Side-chain variants of a minibinder against a SnoaL-like protein

The starting design is a helical minibinder of 71 residues that lays its second helix across the target, a SnoaL-like domain-containing protein from Pseudomonadota. All structures here are modeled, and every verdict on binding is a prediction drawn from them, not a measurement.

Target sequence: MKHTFLSTLAAATLIGGGAMADPTEITRSITDIAAGADRGDWDRVRSAFAETVTTDYTSLWGGDPATQSADELVGGWSTFLPGFDNTHHMVTNHTITPVGEAFAIAEADFTATHRIDDDLWTLGGRYAYELEQSGDRWLVTSMTMTALWETGDRGLVGIAGERAGQAN

Starting design: SSEKERLEKKLRALQKKLPRLKKQLAEAKKAWAESGDPKDFPLMIAVVQVRTKIGHTKKQIKATEEKLAAL

A model of the two together, with the target as the first chain:
């Protein structure tokens, strides 16, 4: 009898409707950005972003927020960040706020340490993310950094950039 | 083929971008050097961002040339 098929479909539909603003999947996308970047796993980083992303790092270096394709953003990071010998992000204290059915805001605290040889630069602050649902994933459309403190040698950024330009 | 034409258009756009970025790099480096503050972060970041964009553009050119050669 074909009646079992209809019951199964209805149950699957109801389960799908209850998964709005999934905190576990949102946290996974945020984790994939930092963990992927620290490990040089750029496909993992890219998988966390929508097609177009706005980044606002003006708290750290001034200027204006940037809106670009995720391919350009992640391509740039994958070119620059290997200029450090290591980067290590600790991203914690996640707060997730649903915004309607298909959007969310996430906030987190971070520290990020950058190393070249025996020299360090450490930055501490907060991230704010905007996310949209895309199937079973939640994709970042916006990242804002608020820089709160730093220690070590910020000049390592210039050295890493120089190394990145020479590696190609 | 239409794929060959798409890749050739992409390659031309990337190649045109590169000289403009190199000029921007020279200008950013000059501004940073003349600032009198080697740790001025906005000026340092301007150099790093342009240098990074050049590196990424070169990678895109190489990847596009490889795809064209495989056709």
């Amino acid at each position: 009898m074909k009646h079992t098929f209809l019951s199964t479909l209805a149950a699957a539909t109801l389960i799908g409707g209850g998964a709005m603003a999934d905190p576990t999947e949102i946290t996974r996308s945020i984790t994939d950005i930092a963990a992927g970047a620290d490990r040089g796993d750029w496909d993992r980083v890219r998988s966390a972003f929508a097609e177009t992303v706005t980044t606002d790092y003006t708290s750290l270096w001034g200027g204006d927020p940037a809106t670009q394709s995720a391919d350009e953003l992640v391509g740039g990071w994958s070119t620059f960040l290997p200029g450090f010998d290591n980067t290590h992000h600790m991203v914690t204290n996640h707060t997730i706020t649903p915004v309607g059915e298909a959007f969310a805001i996430a906030e987190a605290d971070f520290t990020a340490t950058h190393r070249i040889d025996d020299d360090l630069w450490t930055l501490g602050g907060r991230y704010a993310y905007e996310l949209e649902q895309s199937g079973d994933r939640w994709l970042v459309t916006s990242m804002t950094m608020t820089a709160l403190w730093e220690t070590g040698d910020r000049g390592l950024v210039g050295i890493a950039g120089e190394r990145a330009g020479q590696a190609n | 083929s239409s794929e060959k034409e798409r890749l050739e258009k992409k390659l031309r756009a990337l190649q045109k971008k590169l000289p403009r970025l190199k000029k921007q790099l020279a200008e950013a480096k000059k501004a940073w050097a003349e600032s009198g503050d080697p740790k001025d972060f906005p000026l340092m970041i301007a150099v790093v961002q342009v240098r990074t964009k050049i590196g990424h553009t070169k990678k895109q050119i190489k990847a596009t040339e490889e795809k064209l050669a495989a056709l």

At one end of the interface, binder F41 sits among target L60, W61, W121, R154 and V157. Along the helix, binder M44, V48 and T52 cover a surface rich in glycine, where the lack of side chains lets a partner approach the backbone. Binder K39, R51 and K53 form salt bridges with target D153, E162 and E72, respectively. Mutations are always in the binder, and each step is compared with the parent sequence, the best design up to that point.

Step 1, K39R, is predicted to be neutral. Arginine keeps the positive charge at this loop position and forms the same salt bridge with target D153, so the two residues appear interchangeable. The parent sequence keeps its lysine.

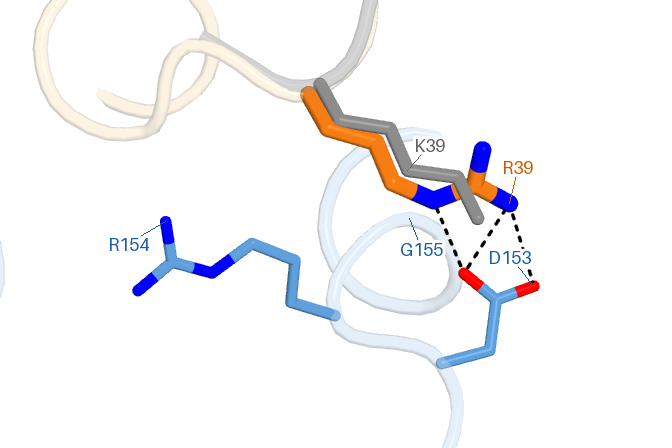
K39R beside target D153, R154 and G155, with the old side chain in gray, the new one in orange and target residues in blue. Only one of the repeated predictions is pictured each time, with dashes for its possible hydrogen bonds; the text follows the consensus of the predictions, so the two can differ.

Step 2 combines F41I with R51V and ranks worse. Isoleucine retains only target R154 from the cluster that surrounded the phenylalanine ring, while valine gives up the salt bridge to target E162 and rests against target A164 and G165. Either shortened side chain could account for the decline, and neither is kept.

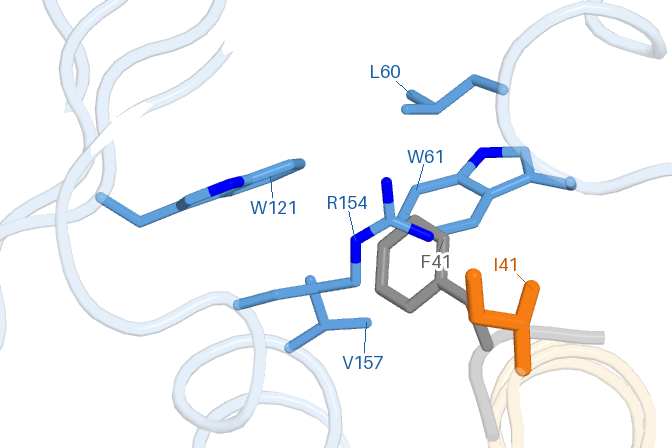
F41I with target L60, W61, W121, R154 and V157.

Step 3, K39R with V48R, is computed to be strongly unfavorable. The binder can no longer be placed reliably on the target. Because K39R alone is neutral, the damage points to V48R. Valine fits among target F80, V157 and G161, a close, nonpolar setting that probably cannot accommodate a long, charged side chain.

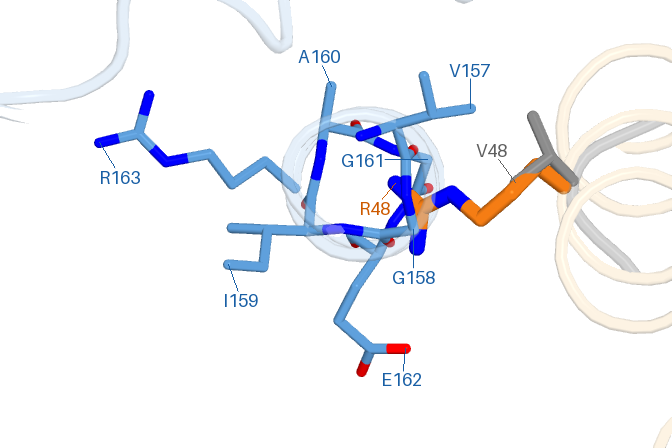
V48R, with the variant laid onto the earlier design's pose, beside target V157 through R163.

In step 4, T52I leaves the ranking about where it was. Both side chains branch at the beta carbon, and both lie against target G76, T79 and F80, which suggests that the threonine hydroxyl is dispensable. Binder R51 also picks up a contact with target G161, without evident benefit. Threonine stays.

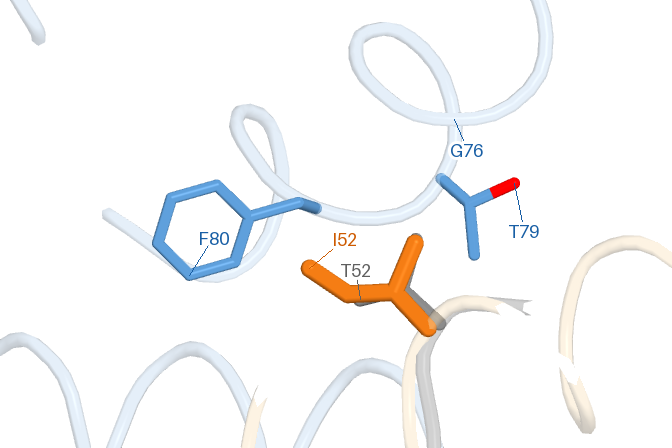
T52I against target G76, T79 and F80.

Step 5 pairs K39N with F41H and comes out behind in the prediction. Asparagine loses the salt bridge to target D153. Histidine hydrogen-bonds to target R154 but leaves the hydrophobic group of target L60, W61, W121 and V157. The smaller, more polar ring may suit this patch poorly, although the lost charge could also contribute.

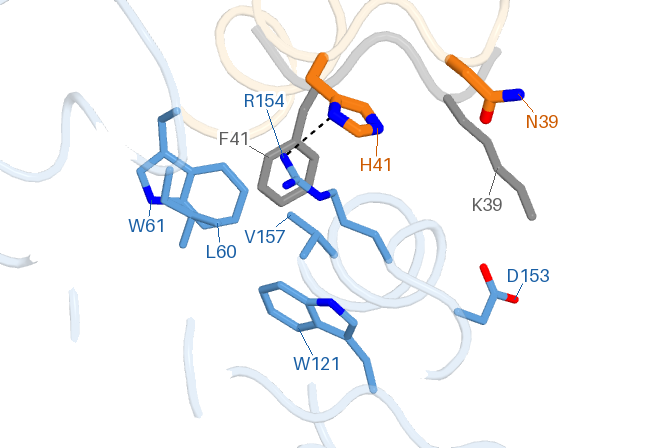
F41H and K39N near target W61, W121, D153 and R154.

Step 6, F41Y alone, ranks far better. Tyrosine stays against target W61 and R154 but leaves the other neighbors of the phenylalanine, and binder K39 loses its salt bridge. Meanwhile, binder M44 reaches target W61, and binder K59 hydrogen-bonds to the backbone of target S78. A ring with a polar tip plausibly suits a site between tryptophan and arginine, though the contacts do not explain so large a gain. F41Y enters the parent sequence.

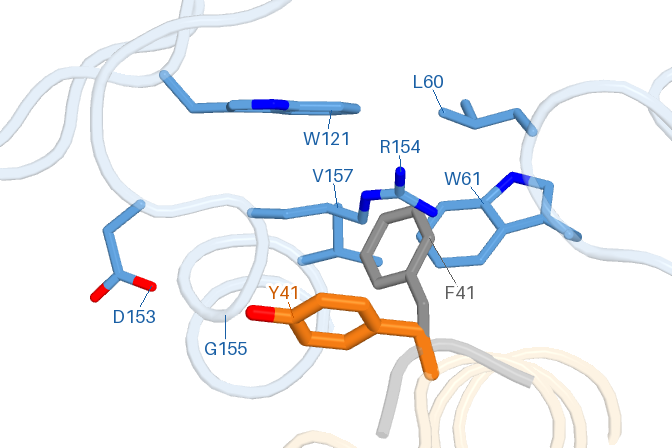
F41Y among target L60, W61, W121, R154 and V157.

Step 7, M44K with K59L, is predicted to be strongly deleterious. The binder adopts a different pose, with the new lysine at target S59 and the leucine against target V99, F103 and E130. In the parent sequence, methionine covers target W61, G155, V157 and G158. Placing a charge there, while removing the hydrogen bond from binder position 59, probably undermines the original arrangement.

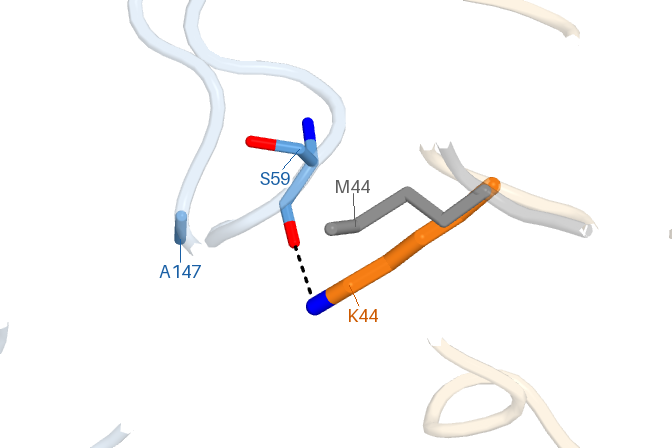
M44K, with the old binder laid onto the new pose, near target S59 and A147.

In step 8, H56Y is computed to make little difference. Tyrosine remains against target G75 and adds a hydrogen bond to the backbone of target D71. However, binder T52 loses contact with target T79, and binder K59 with target S78. The gain and losses may offset one another, and histidine is retained.

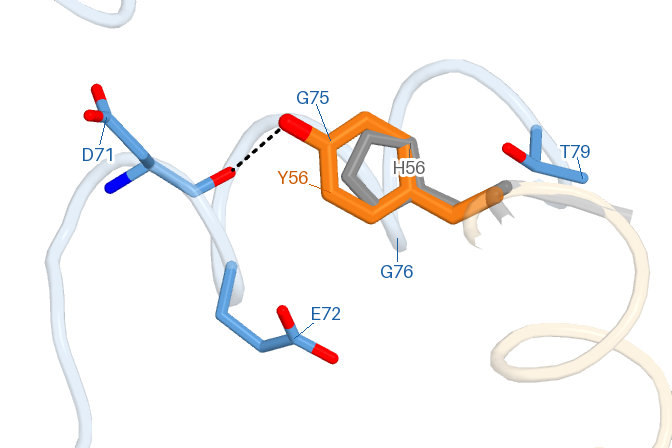
H56Y alongside target D71, E72, G75 and T79.

Step 9 combines Y41F with M44L and ranks about level with the parent sequence. Phenylalanine recovers its broad hydrophobic contacts and binder K39 regains target D153, whereas leucine only grazes target G158. Since reversing F41Y alone should be costly, leucine appears to compensate in this background, in a way its sparse contacts do not explain. The parent sequence keeps Y41 and M44.

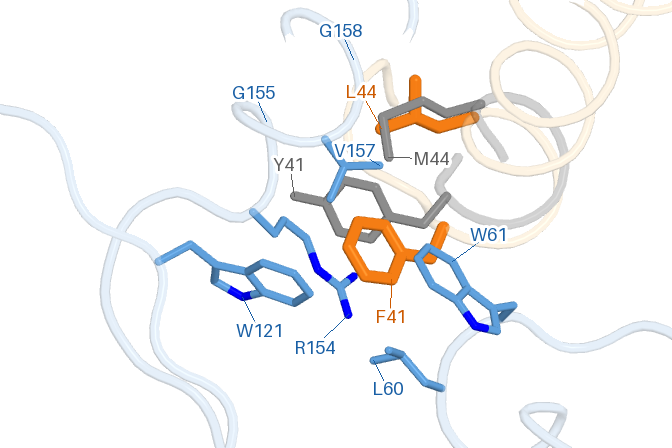
Y41F and M44L with target W61, R154, V157 and G158.

Step 10, R51E with G55A, is predicted to be neutral. Glutamate replaces the salt bridge to target E162 with a hydrogen bond to that residue's backbone, and the added methyl group of alanine meets target N168. Tolerance of a charge reversal suggests that binder position 51 need not be positive, although alanine could be masking a cost. Neither mutation is carried forward.

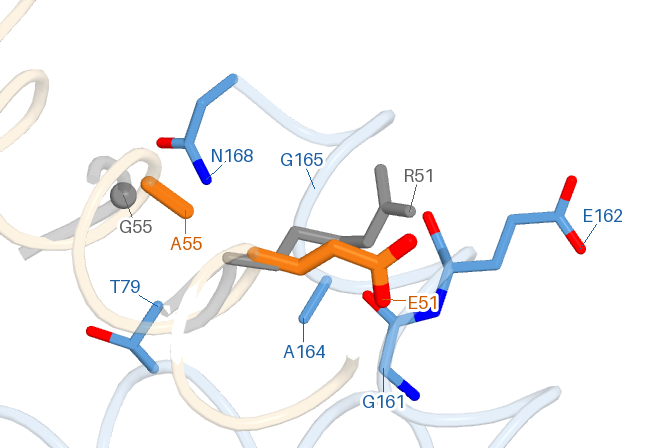
R51E and G55A near target T79, E162, G165 and N168.

With Y41Q and R51H, step 11 comes out far behind in the prediction. Glutamine hydrogen-bonds to target R154, but both it and binder M44 are now out of contact with target W61. Histidine lies along target G161, E162 and G165 without a salt bridge. Uncovering the tryptophan, as in steps 2 and 5, is a plausible cause, but the two mutations cannot be separated.

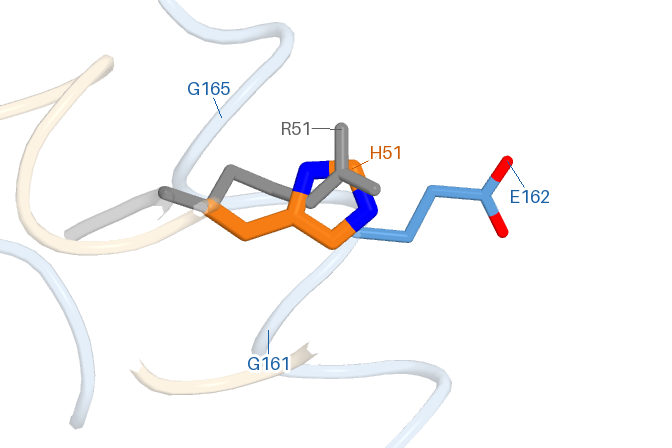
R51H beside target G161, E162 and G165.

Step 12 introduces V48M and R51K and ranks far worse. No dependable binding pose emerges, so new contacts cannot be assigned. Lysine preserves the charge at binder position 51, whereas methionine is longer than the valine facing target F80, V157 and G161. Together with step 3, this hints at a size limit at binder position 48, even for a nonpolar residue.

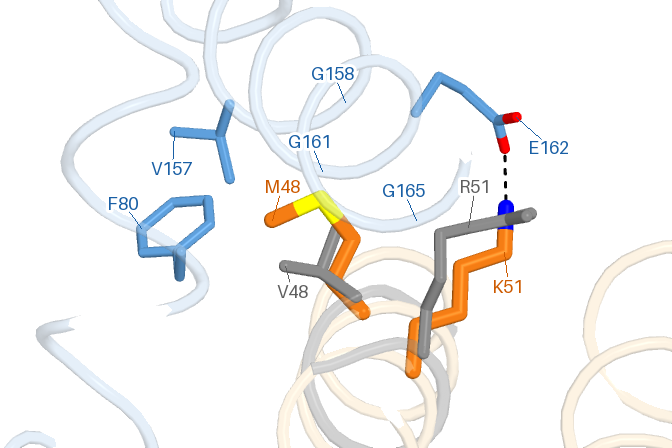
V48M and R51K with target F80, V157, G161 and E162.

Step 13, R51T with Q60H, is computed to be highly unfavorable. The short threonine loses target E162 and only brushes target G161 and G165. Histidine makes no lasting contact, but the glutamine it replaces scarcely reaches target E72 anyway. The larger structural loss is at binder position 51, making insufficient reach there the likelier explanation.

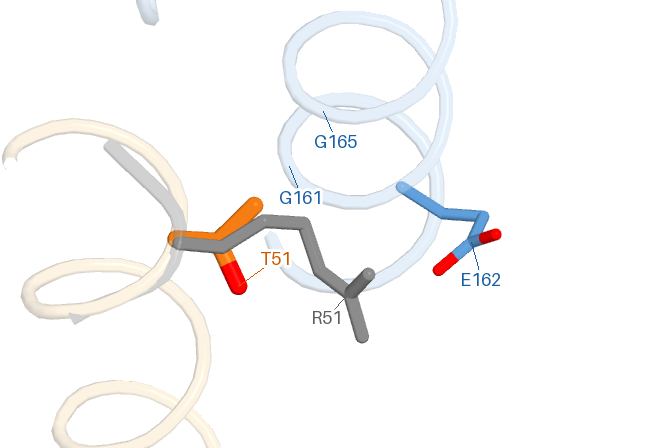
R51T facing target G161, E162 and G165.

In step 14, M44G and R51L together are predicted to be strongly deleterious. Leucine still covers target G161, E162 and G165, though it cannot form a salt bridge. Glycine removes the methionine's contacts, and binder Y41 also loses target W61. An emptied hydrophobic site, combined with glycine's tendency to destabilize helices, could explain much of the result.

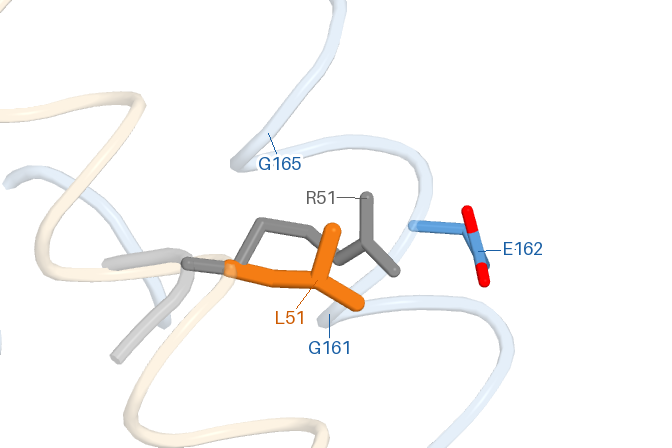
R51L against target G161, E162 and G165.

Step 15 joins T52I to K53Y and ranks far worse. Isoleucine keeps target G76, T79 and F80, and in this background neither lysine nor tyrosine at binder position 53 engages the target consistently. Binder R51 loses target G165, but the contacts offer little reason for such a drop. T52I was neutral in an earlier parent sequence, so suspicion falls on K53Y or the combination.

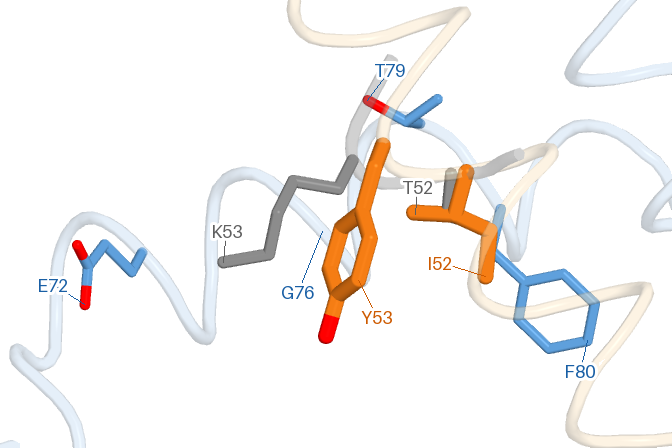
T52I and K53Y near target E72, G76, T79 and F80.

Step 16, R51W with K58R, is predicted to be beneficial. Tryptophan gives up the salt bridge and lies over target G161, E162 and G165, where the glycines leave room for a broad ring. At binder position 58, a lysine that only skims target N168 becomes an arginine hydrogen-bonded to the backbone of target G165. Either change may supply the gain, and both join the parent sequence.

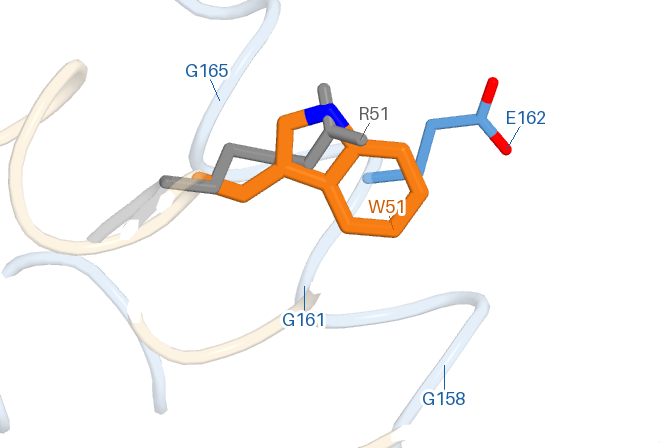
R51W with target G158, G161, E162 and G165.

Step 17, I45F with W51Q, comes out ahead in the prediction. Phenylalanine meets target W61 as isoleucine did, but offers it an aromatic surface. Glutamine stays against target G161 and E162 and hydrogen-bonds to both the side chain and backbone of that glutamate, while binder K59 gains contact with target T79. Aromatic packing and polar complementarity are both plausible contributors, and the pair is carried forward.

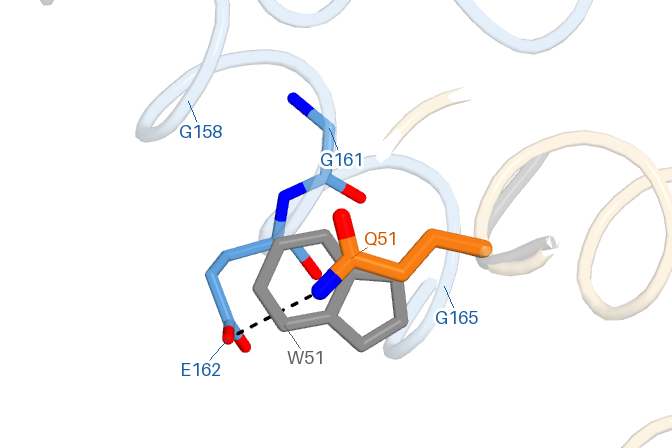
W51Q beside target G158, G161, E162 and G165.

Step 18, Y41A with H56N, is computed to be strongly unfavorable. Alanine still touches target W61 but no longer reaches target R154. Asparagine trades the histidine's contact and backbone hydrogen bond at target G75 for a hydrogen bond to target T79, and binder M44 loses target G158. Removal of the ring at binder position 41 fits the earlier declines, though H56N may share responsibility.

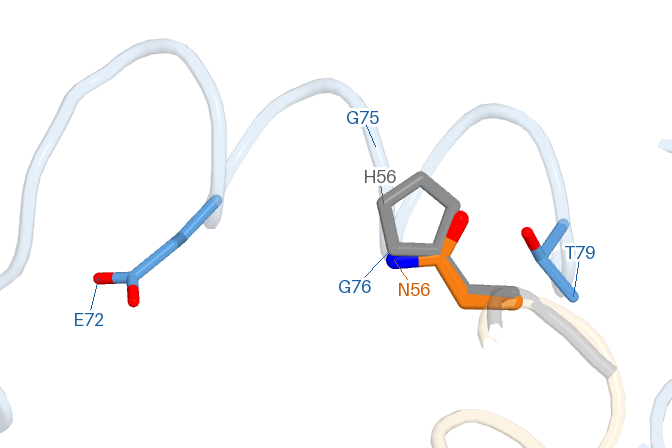
H56N near target E72, G75, G76 and T79.

The best design overall is the one from step 17. It differs from the start by F41Y, I45F, R51Q and K58R, ranks far better, and has a confidently predicted interface, which also includes a salt bridge from K29 in the binder's first helix to target E162.

Final design: SSEKERLEKKLRALQKKLPRLKKQLAEAKKAWAESGDPKDYPLMFAVVQVQTKIGHTRKQIKATEEKLAAL

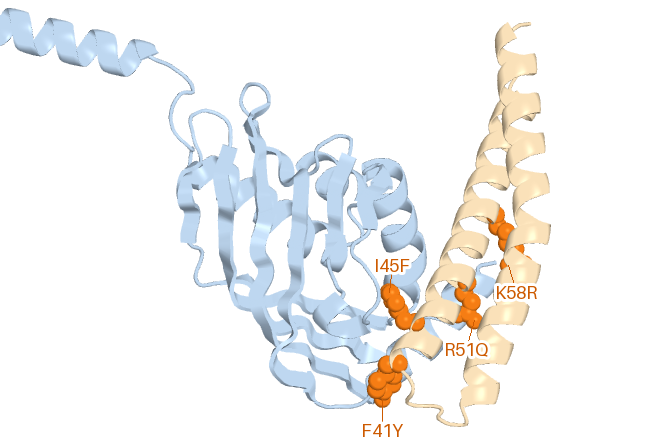
The whole final complex, with the target in pale blue, the binder in pale orange and side chains that differ from the start as orange spheres.

Taken together, the predictions favor a helix that covers target W61 and fits closely against the glycine-rich helical surface nearby. Binder position 41 does best with a large aromatic residue, and tyrosine there is the only gain traced to a lone mutation. Hydrophobic residues complete that patch, with methionine at binder position 44 and phenylalanine at 45 in the best design. Compact, branched side chains suit the center, where binder V48 and T52 meet target F80.

Farther along, the predictions favor reach and hydrogen bonding over a particular charge. Glutamine or tryptophan at binder position 51 spans target G161 and E162, each in a beneficial pair of mutations, while binder H56, R58 and K59 bond to the target backbone at G75, G165 and S78. The changes to avoid, inferred mostly from paired mutations, are smaller residues at binder position 41, lysine or glycine at 44, long side chains at 48, short branched ones at 51, and possibly tyrosine at 53.